The binder, an antibody Fv, covers a surface of strands, loops and a short helical stretch on the Lcl C-terminal domain-containing protein from Vitreoscilla filiformis. This surface is rich in aromatic side chains, with arginines along one side.

Target sequence: MLLGGGAVQAQAPEQSEASRFVYSASGDAVTDTKTGRTWRRCSAGQTWNGNSCIGSMALFTHDQAIAYAQTQAGWRLPTARELGSLVDRTRSKPAINVTAFPNTSSTGYWTSSTLVGYPDYAWSVYFFVGYVNASARSTNRLHVRLVR

Starting design: VH: QVQLQQSDAELVKPGASVKISCKASGYLINDIWMHWVKQKPEQGLEWIGYINLSDGKTKYNEKFKGKATLTADKSSSTAYMQLNSLTSEDSAVYFCKMSSDDYWGQGTTLTVSS VL: DIVMTQSQKFMSTSLGNRVSVTCKASQNIDDMIAWFQQKPGQSPKTLIYSFGLRESGVPDRFTGSGSGTDFTLTINNVQSEDLAEYFCQQDYIMSLTFGGGTKLEIK

Folding the sequences together gives this model.
Amino acid sequence: MLLGGGAVQAQAPEQSEASRFVYSASGDAVTDTKTGRTWRRCSAGQTWNGNSCIGSMALFTHDQAIAYAQTQAGWRLPTARELGSLVDRTRSKPAINVTAFPNTSSTGYWTSSTLVGYPDYAWSVYFFVGYVNASARSTNRLHVRLVR
Amino acid sequence: QVQLQQSDAELVKPGASVKISCKASGYLINDIWMHWVKQKPEQGLEWIGYINLSDGKTKYNEKFKGKATLTADKSSSTAYMQLNSLTSEDSAVYFCKMSSDDYWGQGTTLTVSS
Amino acid sequence: DIVMTQSQKFMSTSLGNRVSVTCKASQNIDDMIAWFQQKPGQSPKTLIYSFGLRESGVPDRFTGSGSGTDFTLTINNVQSEDLAEYFCQQDYIMSLTFGGGTKLEIK
């Protein structure tokens, strides 16, 4: 049984609830029980070493993010709603559960969601304090977290 | 923590102009979309326009073209709204808000009084 | 322009009840709606923003639902501090538009 990445003890009334994040057998993916979505725990460019996400996070233009996701069979770029569901504004720098998502950048992550009427922009999620932004697709280089 | 700090309330005479500021802090993004919103009692919220602080591009609600001019100073992360040829119909609280979703300034009350 | 309509200008309820504030968009906006609470003399406070994000510190009893053109903010177990006006907003396009507001009274 995994409780929020393994470090957390379970002994308060609220601690008897099922953990939101359930890790895969290999530990490199996590299912968010709140949404039913499964995520890669590491940002693109990092490697799961059995305990944490190590290495440099890759940066992509939006077209590069789309192309990268297409090389990852069974995985895809999340929508803004999906990626935004990971925002935890009770935290900051980054505003995400870092036990479930180790070494997540506090900067922007691309989504597949485009901006109506503004084809040069796509929605991104910034995990500094957790907000959504319409980011220029060709001039910004942002991170990627894949979902399935 | 993202914070939008607006300039103080203004009391001005009809025909004058006023410039309201909104300073953003606590962010890490290049493309800041700063929206301006007007609120009169009894009339709800009206979108005035936006400015993108990274490149200075604007879009206006047609109702406010000629009334409002949006500018920005990227180096200080400050957006400005100038309102021209003021009348009593311009008396309202004016808010800046960042992006389409989350962060509202505290509001700047404009009173236009003869 | 996308017109956002809140047909109920006033609603009255009792403590502990469930209320539903509705908002209708003049065209499909997918799920790109936000909800704000505003008390007299204050700035709007975000409850639910676009893409289903909840502002931290907003009680779980506030929930948003709907997609397309019909949207609902549900307040379960209404508390006295919920006395306020509630607005919807679309951000499907960058020309923001707001609903006319719904004033909630607690009797």
């Amino acid at each position: 049984m995994l409780l929020g990445g393994g470090a957390v003890q379970a002994q308060a009334p609220e601690q008897s609830e099922a953990s939101r994040f359930v890790y895969s057998a290999s530990g490199d993916a996590v299912t968010d029980t709140k949404t039913g979505r499964t995520w890669r725990r590491c940002s693109a460019g990092q490697t799961w070493n059995g305990n944490s996400c190590i290495g440099s996070m890759a940066l992509f233009t939006h077209d590069q993010a789309i192309a990268y996701a297409q090389t990852q069979a069974g995985w895809r770029l999340p929508t803004a709603r999906e990626l935004g569901s990971l925002v935890d504004r009770t935290r900051s720098k980054p505003a995400i559960n870092v036990t479930a998502f180790p070494n997540t950048s506090s900067t922007g992550y691309w989504t597949s969601s485009t901006l109506v009427g503004y084809p040069d922009y796509a929605w991104s999620v910034y995990f500094f304090v957790g907000y959504v932004n319409a980011s220029a697709r060709s001039t910004n280089r942002l991170h990627v977290r894949l979902v399935r | 923590q993202v914070q939008l700090q607006q300039s103080d309330a203004e009391l001005v005479k009809p025909g004058a102009s006023v410039k309201i500021s909104c300073k953003a802090s606590g962010y890490l993004i290049n493309d800041i979309w700063m929206h301006w919103v007007k609120q009169k009692p009894e009339q709800g919220l009206e979108w005035i326009g936006y400015i993108n602080l990274s490149d200075g591009k604007t879009k206006y609600n047609e109702k406010f073209k000629g009334k409002a001019t949006l500018t920005a100073d990227k180096s200080s992360s400050t957006a400005y709204m100038q309102l021209n040829s003021l009348t009593s119909e311009d008396s309202a609280v004016y808010f800046c808000k960042m992006s389409s979703d989350d962060y509202w300034g505290q509001g700047t009350t404009l009173t236009v009084s003869s | 322009d996308i017109v956002m309509t809140q047909s109920q200008k006033f609603m009255s309820t009792s403590l502990g009840n469930r209320v539903s504030v509705t908002c209708k968009a003049s065209q499909n906006i997918d799920d790109m709606i936000a909800w704000f609470q505003q008390k007299p003399g204050q700035s709007p406070k975000t409850l639910i923003y676009s893409f289903g994000l909840r502002e931290s510190g907003v009680p779980d009893r506030f929930t948003g639902s709907g997609s397309g053109t019909d949207f609902t903010l549900t307040i379960n177990n209404v508390q006295s501090e919920d006395l306020a006006e509630y607005f919807c907003q679309q951000d499907y396009i960058m020309s923001l538009t707001f609903g006319g507001g719904t004033k909630l009274e607690i009797k």

All structures and outcomes here are computed predictions, with no binding measurements behind them. Binder residues are marked HC (heavy chain) or LC (light chain) and numbered sequentially along each chain. The starting design is the first lead.

## Trial 1: LC Y92F

Problem: LC Y92, in CDR-L3, rests against target V116. What does Y92F, which removes its hydroxyl, do?

Solution: Predicted binding is essentially unchanged, and the starting design remains the current lead. Phenylalanine keeps the V116 contact, so the hydroxyl appears to add little.

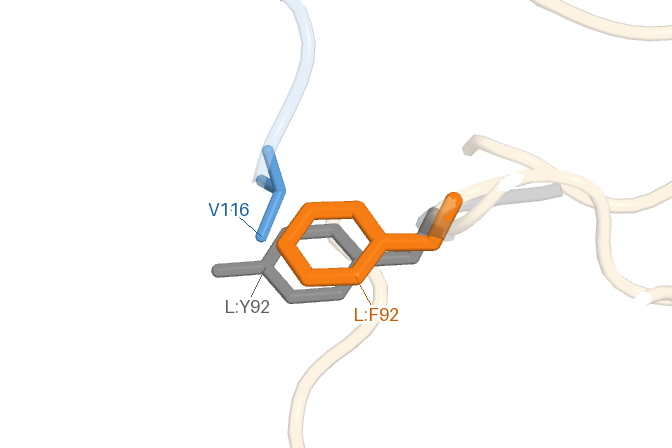
LC Y92F beside target V116, with the old side chain gray, the new one orange and target residues blue. In every panel, a dashed line is a polar contact in that particular model; the discussion ignores those that don't recur across predictions.

## Trial 2: LC M32W

Problem: LC M32, in CDR-L1, lies against target W123. How does the larger side chain of M32W fare?

Solution: The modelled interaction gets stronger, and this design becomes the current lead. Tryptophan touches target V132 as well as W123. Its broad ring probably covers this hydrophobic patch more fully than methionine does.

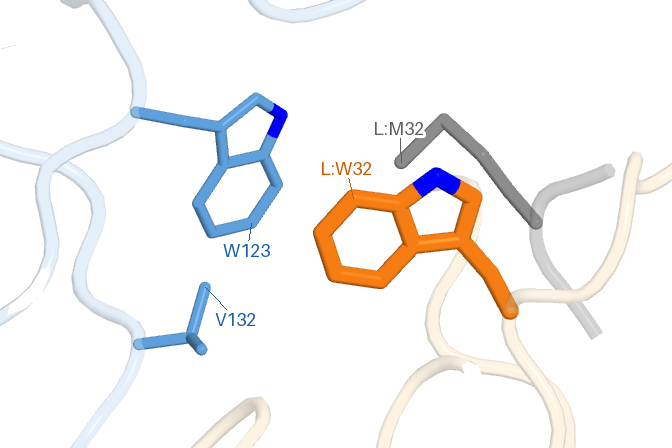
LC M32W with target W123 and V132.

## Trial 3: HC S100A

Problem: HC S100, in CDR-H3, only grazes target W123 and V132. What follows from S100A?

Solution: The design ranks lower and is set aside. Alanine sits against target N133 but has no hydroxyl to offer that polar neighbour. This may matter, though the contacts give no clear explanation.

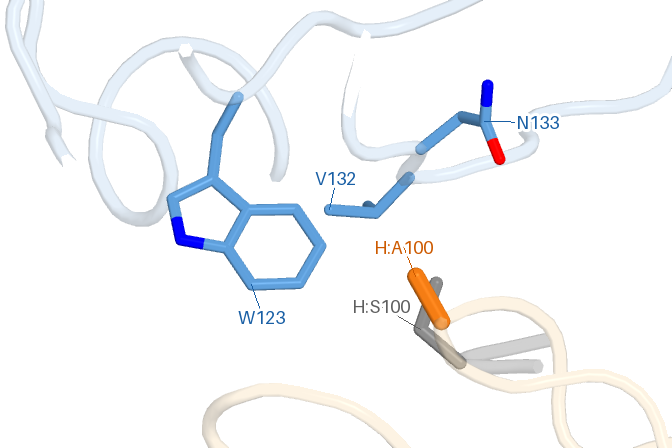
HC S100A with target W123, V132 and N133.

## Trial 4: HC W33F

Problem: HC W33, in CDR-H1, contacts target Y118, Y121 and A134 and hydrogen-bonds to the A134 backbone. What happens with W33F?

Solution: Predicted binding is sharply reduced, so tryptophan stays. Phenylalanine retains Y121 and A134 but loses Y118 and the hydrogen bond. The site seems to need the indole's reach, its NH donor, or both.

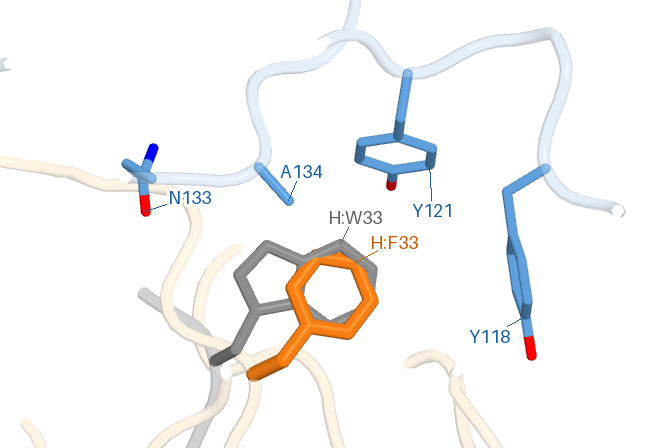
HC W33F with target Y118, Y121, N133 and A134.

## Trial 5: HC N52F

Problem: HC N52, in CDR-H2, just brushes target Y121. What is the effect of placing a ring there with N52F?

Solution: The variant is far less likely to bind, by the model, and is dropped. Phenylalanine does meet Y121, but HC I29 loses target F128 and Y131, and HC D31 loses its hydrogen bond to the target A136 backbone. The added bulk may displace CDR-H1.

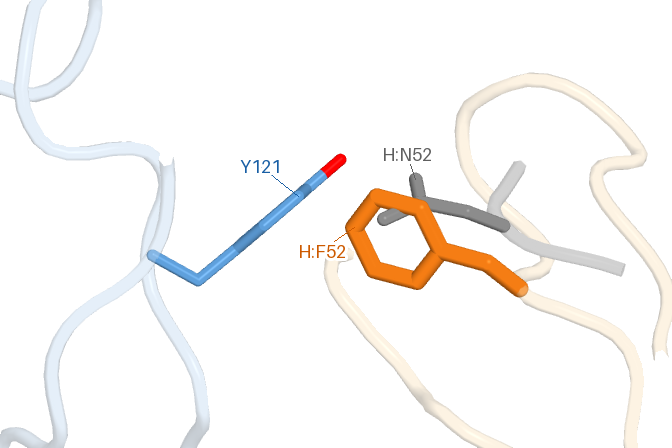
HC N52F beside target Y121.

## Trial 6: LC F51S

Problem: LC F51, in CDR-L2, lies against target A80, R81 and V132. How does the small, polar replacement F51S perform?

Solution: The modelled interaction gets much weaker, and phenylalanine is kept. Serine makes no lasting target contact, and LC Y49 also loses its hold on target R89. The ring probably anchors this side of the interface against the helix.

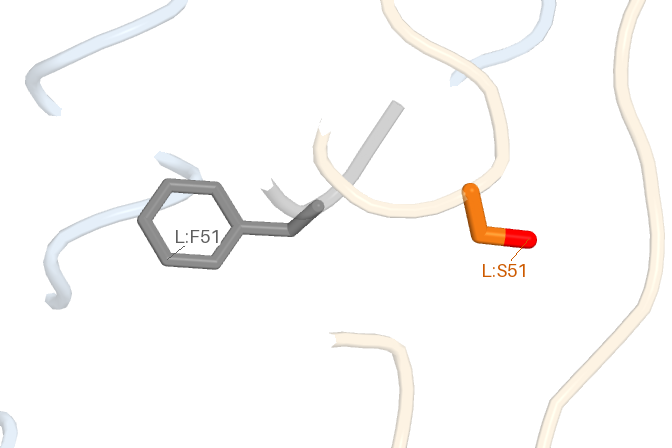
LC F51S, with the old binder laid onto the new pose and no target residue close enough to draw.

## Trial 7: LC D30T

Problem: LC D30, in CDR-L1, has no steady contact with the target. Does D30T make a difference?

Solution: Predicted binding is reduced, and the current lead stands. Threonine makes no steady contact either, so direct contacts do not explain the result. Aspartate may provide a longer-range attraction to nearby target R81.

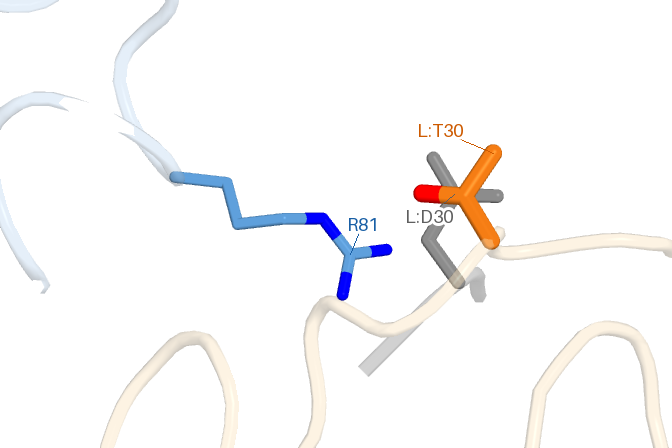
LC D30T near target R81.

## Trial 8: HC I29L

Problem: HC I29, in CDR-H1, sits against target Y126, F128 and Y131. What does its isomer do in I29L?

Solution: This design ranks lower, so isoleucine remains. Leucine keeps Y126 and Y131 but trades F128 for target N133. The two side chains are equal in size, which suggests that branching shape matters among these rings.

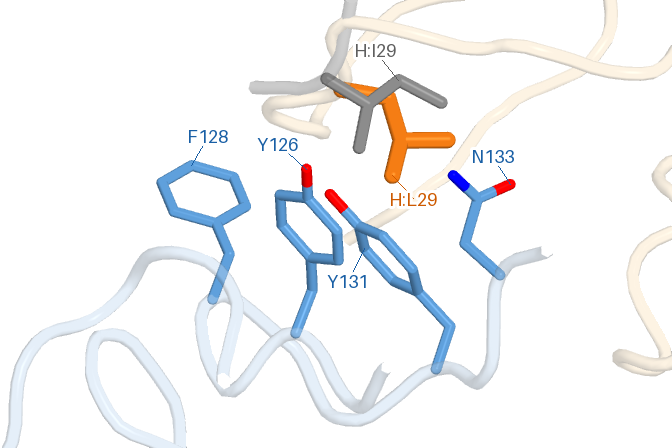
HC I29L with target Y126, F128, Y131 and N133.

## Trial 9: LC W32I

Problem: LC W32 spans target W123 and V132. How does the aliphatic side chain of W32I compare?

Solution: The modelled interaction gets weaker, and tryptophan is retained. Isoleucine hardly reaches W123 and misses V132. Together with the methionine comparison, this suggests that the patch rewards a large, flat surface beyond hydrophobicity alone.

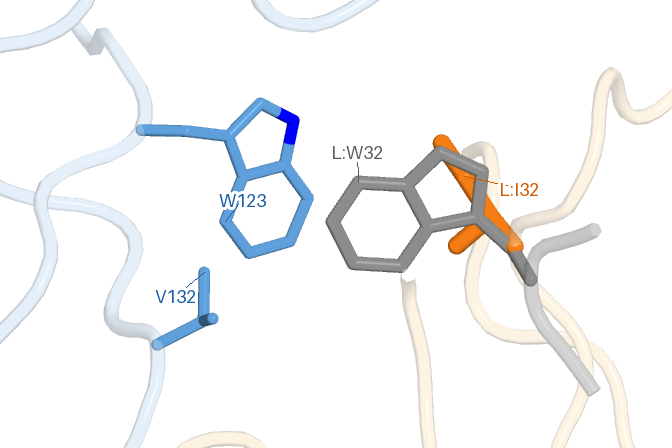
LC W32I with target W123 and V132.

## Trial 10: LC M94W

Problem: LC M94, in CDR-L3, touches target Y118. What comes of enlarging it with M94W?

Solution: By the model, the variant is less likely to bind, and it is not kept. Tryptophan reaches target L115, W123 and A134, but both this position and HC W33 lose Y118. The ring may gain its contacts by crowding a better arrangement.

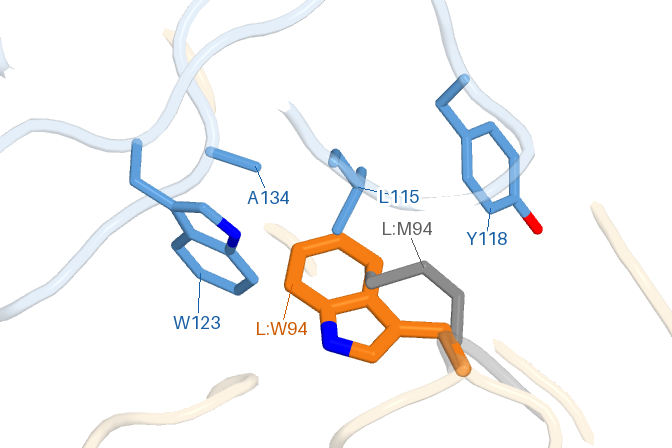
LC M94W with target L115, Y118, W123 and A134.

## Trial 11: HC L28F

Problem: HC L28, in CDR-H1, leans on target F128. What does L28F change?

Solution: The design ranks about level with the current lead, which stays in place. Phenylalanine only skims target K93, Y126 and F128, so the extra ring apparently finds no snug site.

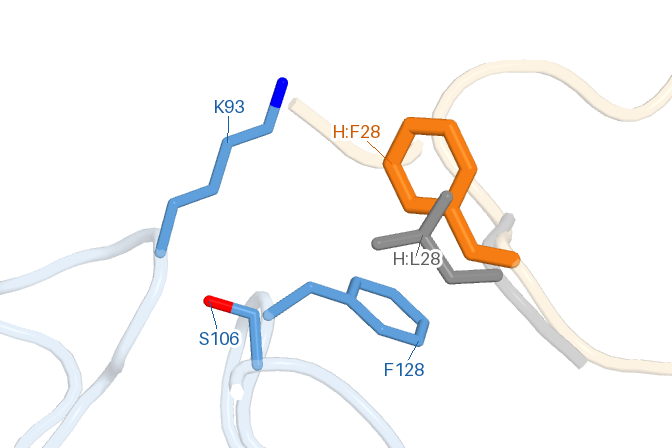
HC L28F with target K93, S106 and F128.

## Trial 12: HC D101Y

Problem: HC D101, in CDR-H3, lies against target Y131. What happens when D101Y exchanges its charge for a ring?

Solution: Predicted binding is improved, giving a new current lead. Tyrosine contacts target V129 as well as Y131, although HC L28 and I29 lose target F128 and HC M98 loses Y131. An aromatic ring probably suits this largely nonpolar spot better than a carboxylate, which is costly to shield from water.

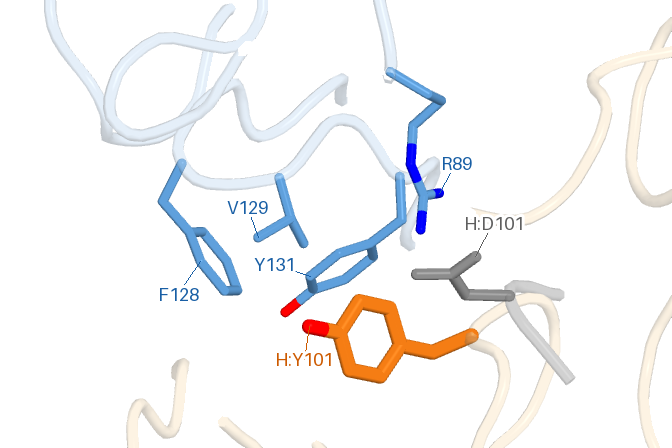
HC D101Y with target R89, F128, V129 and Y131.

## Trial 13: HC S99Q and LC Y49R/M94L

Problem: HC S99, in CDR-H3, has no steady target contact. Framework residue LC Y49 lies against target R89 and hydrogen-bonds to it and to the target G130 backbone, while LC M94 now touches target L115 and Y118. How do HC S99Q and LC Y49R/M94L act together?

Solution: The combination ranks higher, and all three mutations enter the current lead. Glutamine lightly touches target W123 and Y131, and leucine keeps L115 and Y118. Arginine preserves the G130 bond and the packing against R89, but replaces the R89 hydrogen bond with a close approach of like charges. LC E55, which pairs with R89, may offset that repulsion.

Elsewhere, HC M98 regains Y131, LC L53 reaches target V87, and LC F51 trades target V132 for G84. No single mutation can be credited.

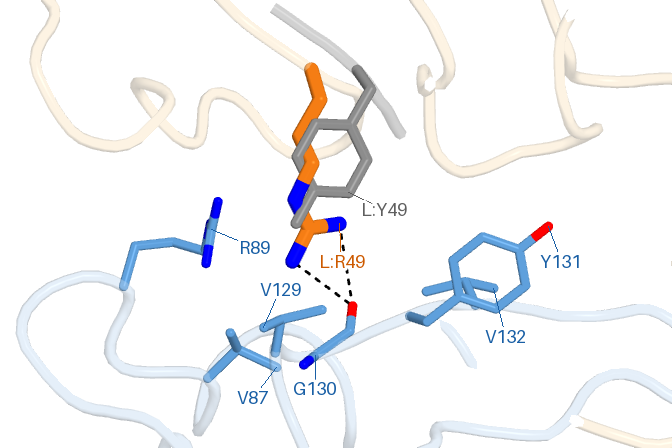
LC Y49R with target V87, R89, V129, G130, Y131 and V132.

## Trial 14: HC I29M/D31S/Q99W

Problem: HC I29 contacts target Y126, Y131 and N133, and HC Q99 grazes target W123 and Y131. HC D31, in CDR-H1, touches target S135 and hydrogen-bonds to N133 through its backbone, to the A136 backbone and to N140. What does I29M/D31S/Q99W do?

Solution: Predicted binding is greatly reduced, and none of these mutations is kept. Methionine holds the same partners, and tryptophan settles against target W123 and V132. Serine, however, keeps only the N133 backbone bond, and HC N30 loses its bonds to N133 and N140. Damage to this polar network is a plausible cause, but the mutations are not tested separately.

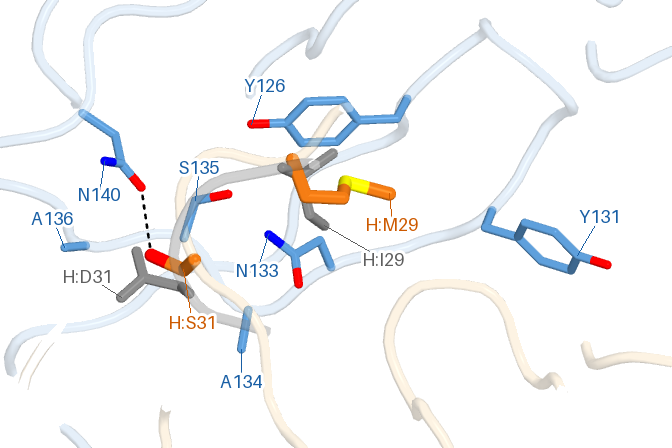
HC D31S and I29M with target Y126, Y131, N133, A134, S135, A136 and N140.

## Trial 15: HC N30S

Problem: HC N30, in CDR-H1, hydrogen-bonds to target N140 and, through its backbone, to N133. How does N30S fare?

Solution: The design ranks far lower, so asparagine stays. Serine keeps the N140 bond but loses the N133 one, while HC Y27, I29 and D31 lose target F128, Y131 and S135, respectively. Asparagine probably helps hold the whole loop in position.

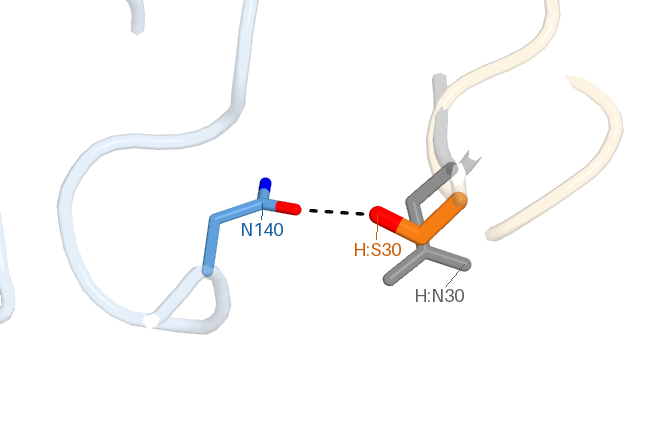
HC N30S beside target N140.

## Trial 16: LC L94F

Problem: LC L94 rests on target L115 and Y118. What is the result of L94F?

Solution: The modelled interaction gets weaker, and leucine is retained. Phenylalanine adds target W123 and A134, but LC W32 loses target V132 and HC M98 loses target Y131. As with tryptophan here, a ring reaching toward W123 seems to disturb other packing.

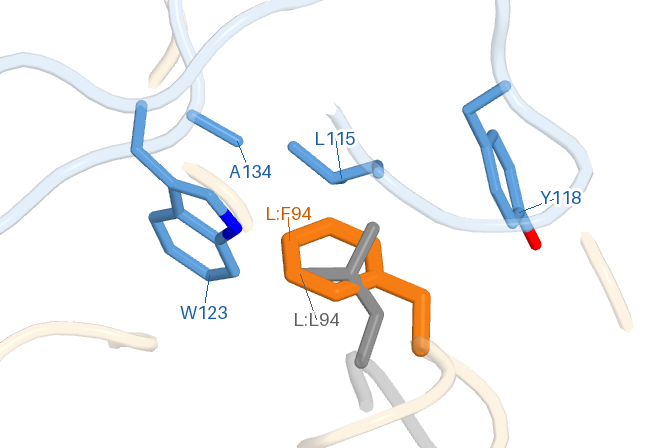
LC L94F with target L115, Y118, W123 and A134.

## What this target wants

The best design is that of trial 13, carrying HC S99Q/D101Y and LC M32W/Y49R/M94L. It ranks far higher than the start, and its interface is predicted with confidence.

Final design: VH: QVQLQQSDAELVKPGASVKISCKASGYLINDIWMHWVKQKPEQGLEWIGYINLSDGKTKYNEKFKGKATLTADKSSSTAYMQLNSLTSEDSAVYFCKMQSYDYWGQGTTLTVSS VL: DIVMTQSQKFMSTSLGNRVSVTCKASQNIDDWIAWFQQKPGQSPKTLIRSFGLRESGVPDRFTGSGSGTDFTLTINNVQSEDLAEYFCQQDYILSLTFGGGTKLEIK

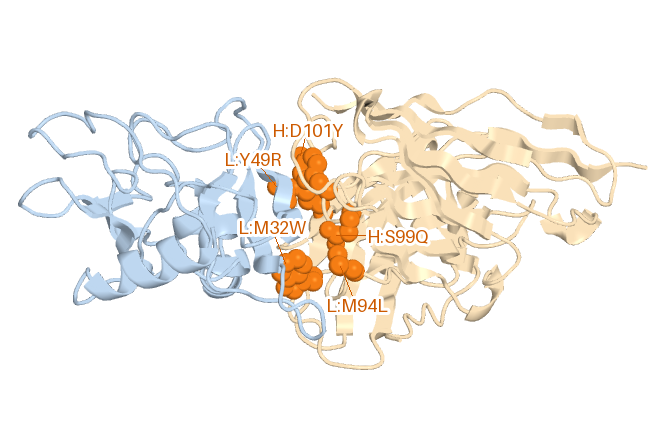
The whole final complex, with the target pale blue, the binder pale orange and side chains that differ from the start as orange spheres.

The predictions favor aromatic side chains at specific sites: LC W32 over target W123 and V132, LC F51 against the A80–G84 helical stretch, HC Y101 on target Y131, and HC W33 beside target Y121, bonding to the A134 backbone. In CDR-H1, they favor isoleucine at HC 29 and the polar HC N30 and D31 along target N133 to N140.

The preferred designs also keep a flexible or branched nonaromatic side chain at LC 94, serine at HC 100 and aspartate at LC 30. LC D31 and E55 form salt bridges with target R81 and R89, though neither is varied here.

The predictions argue against shrinking HC W33, LC W32 or LC F51, disturbing the CDR-H1 hydrogen bonds, or adding rings at HC 52 and LC 94, where new contacts come at the expense of existing ones.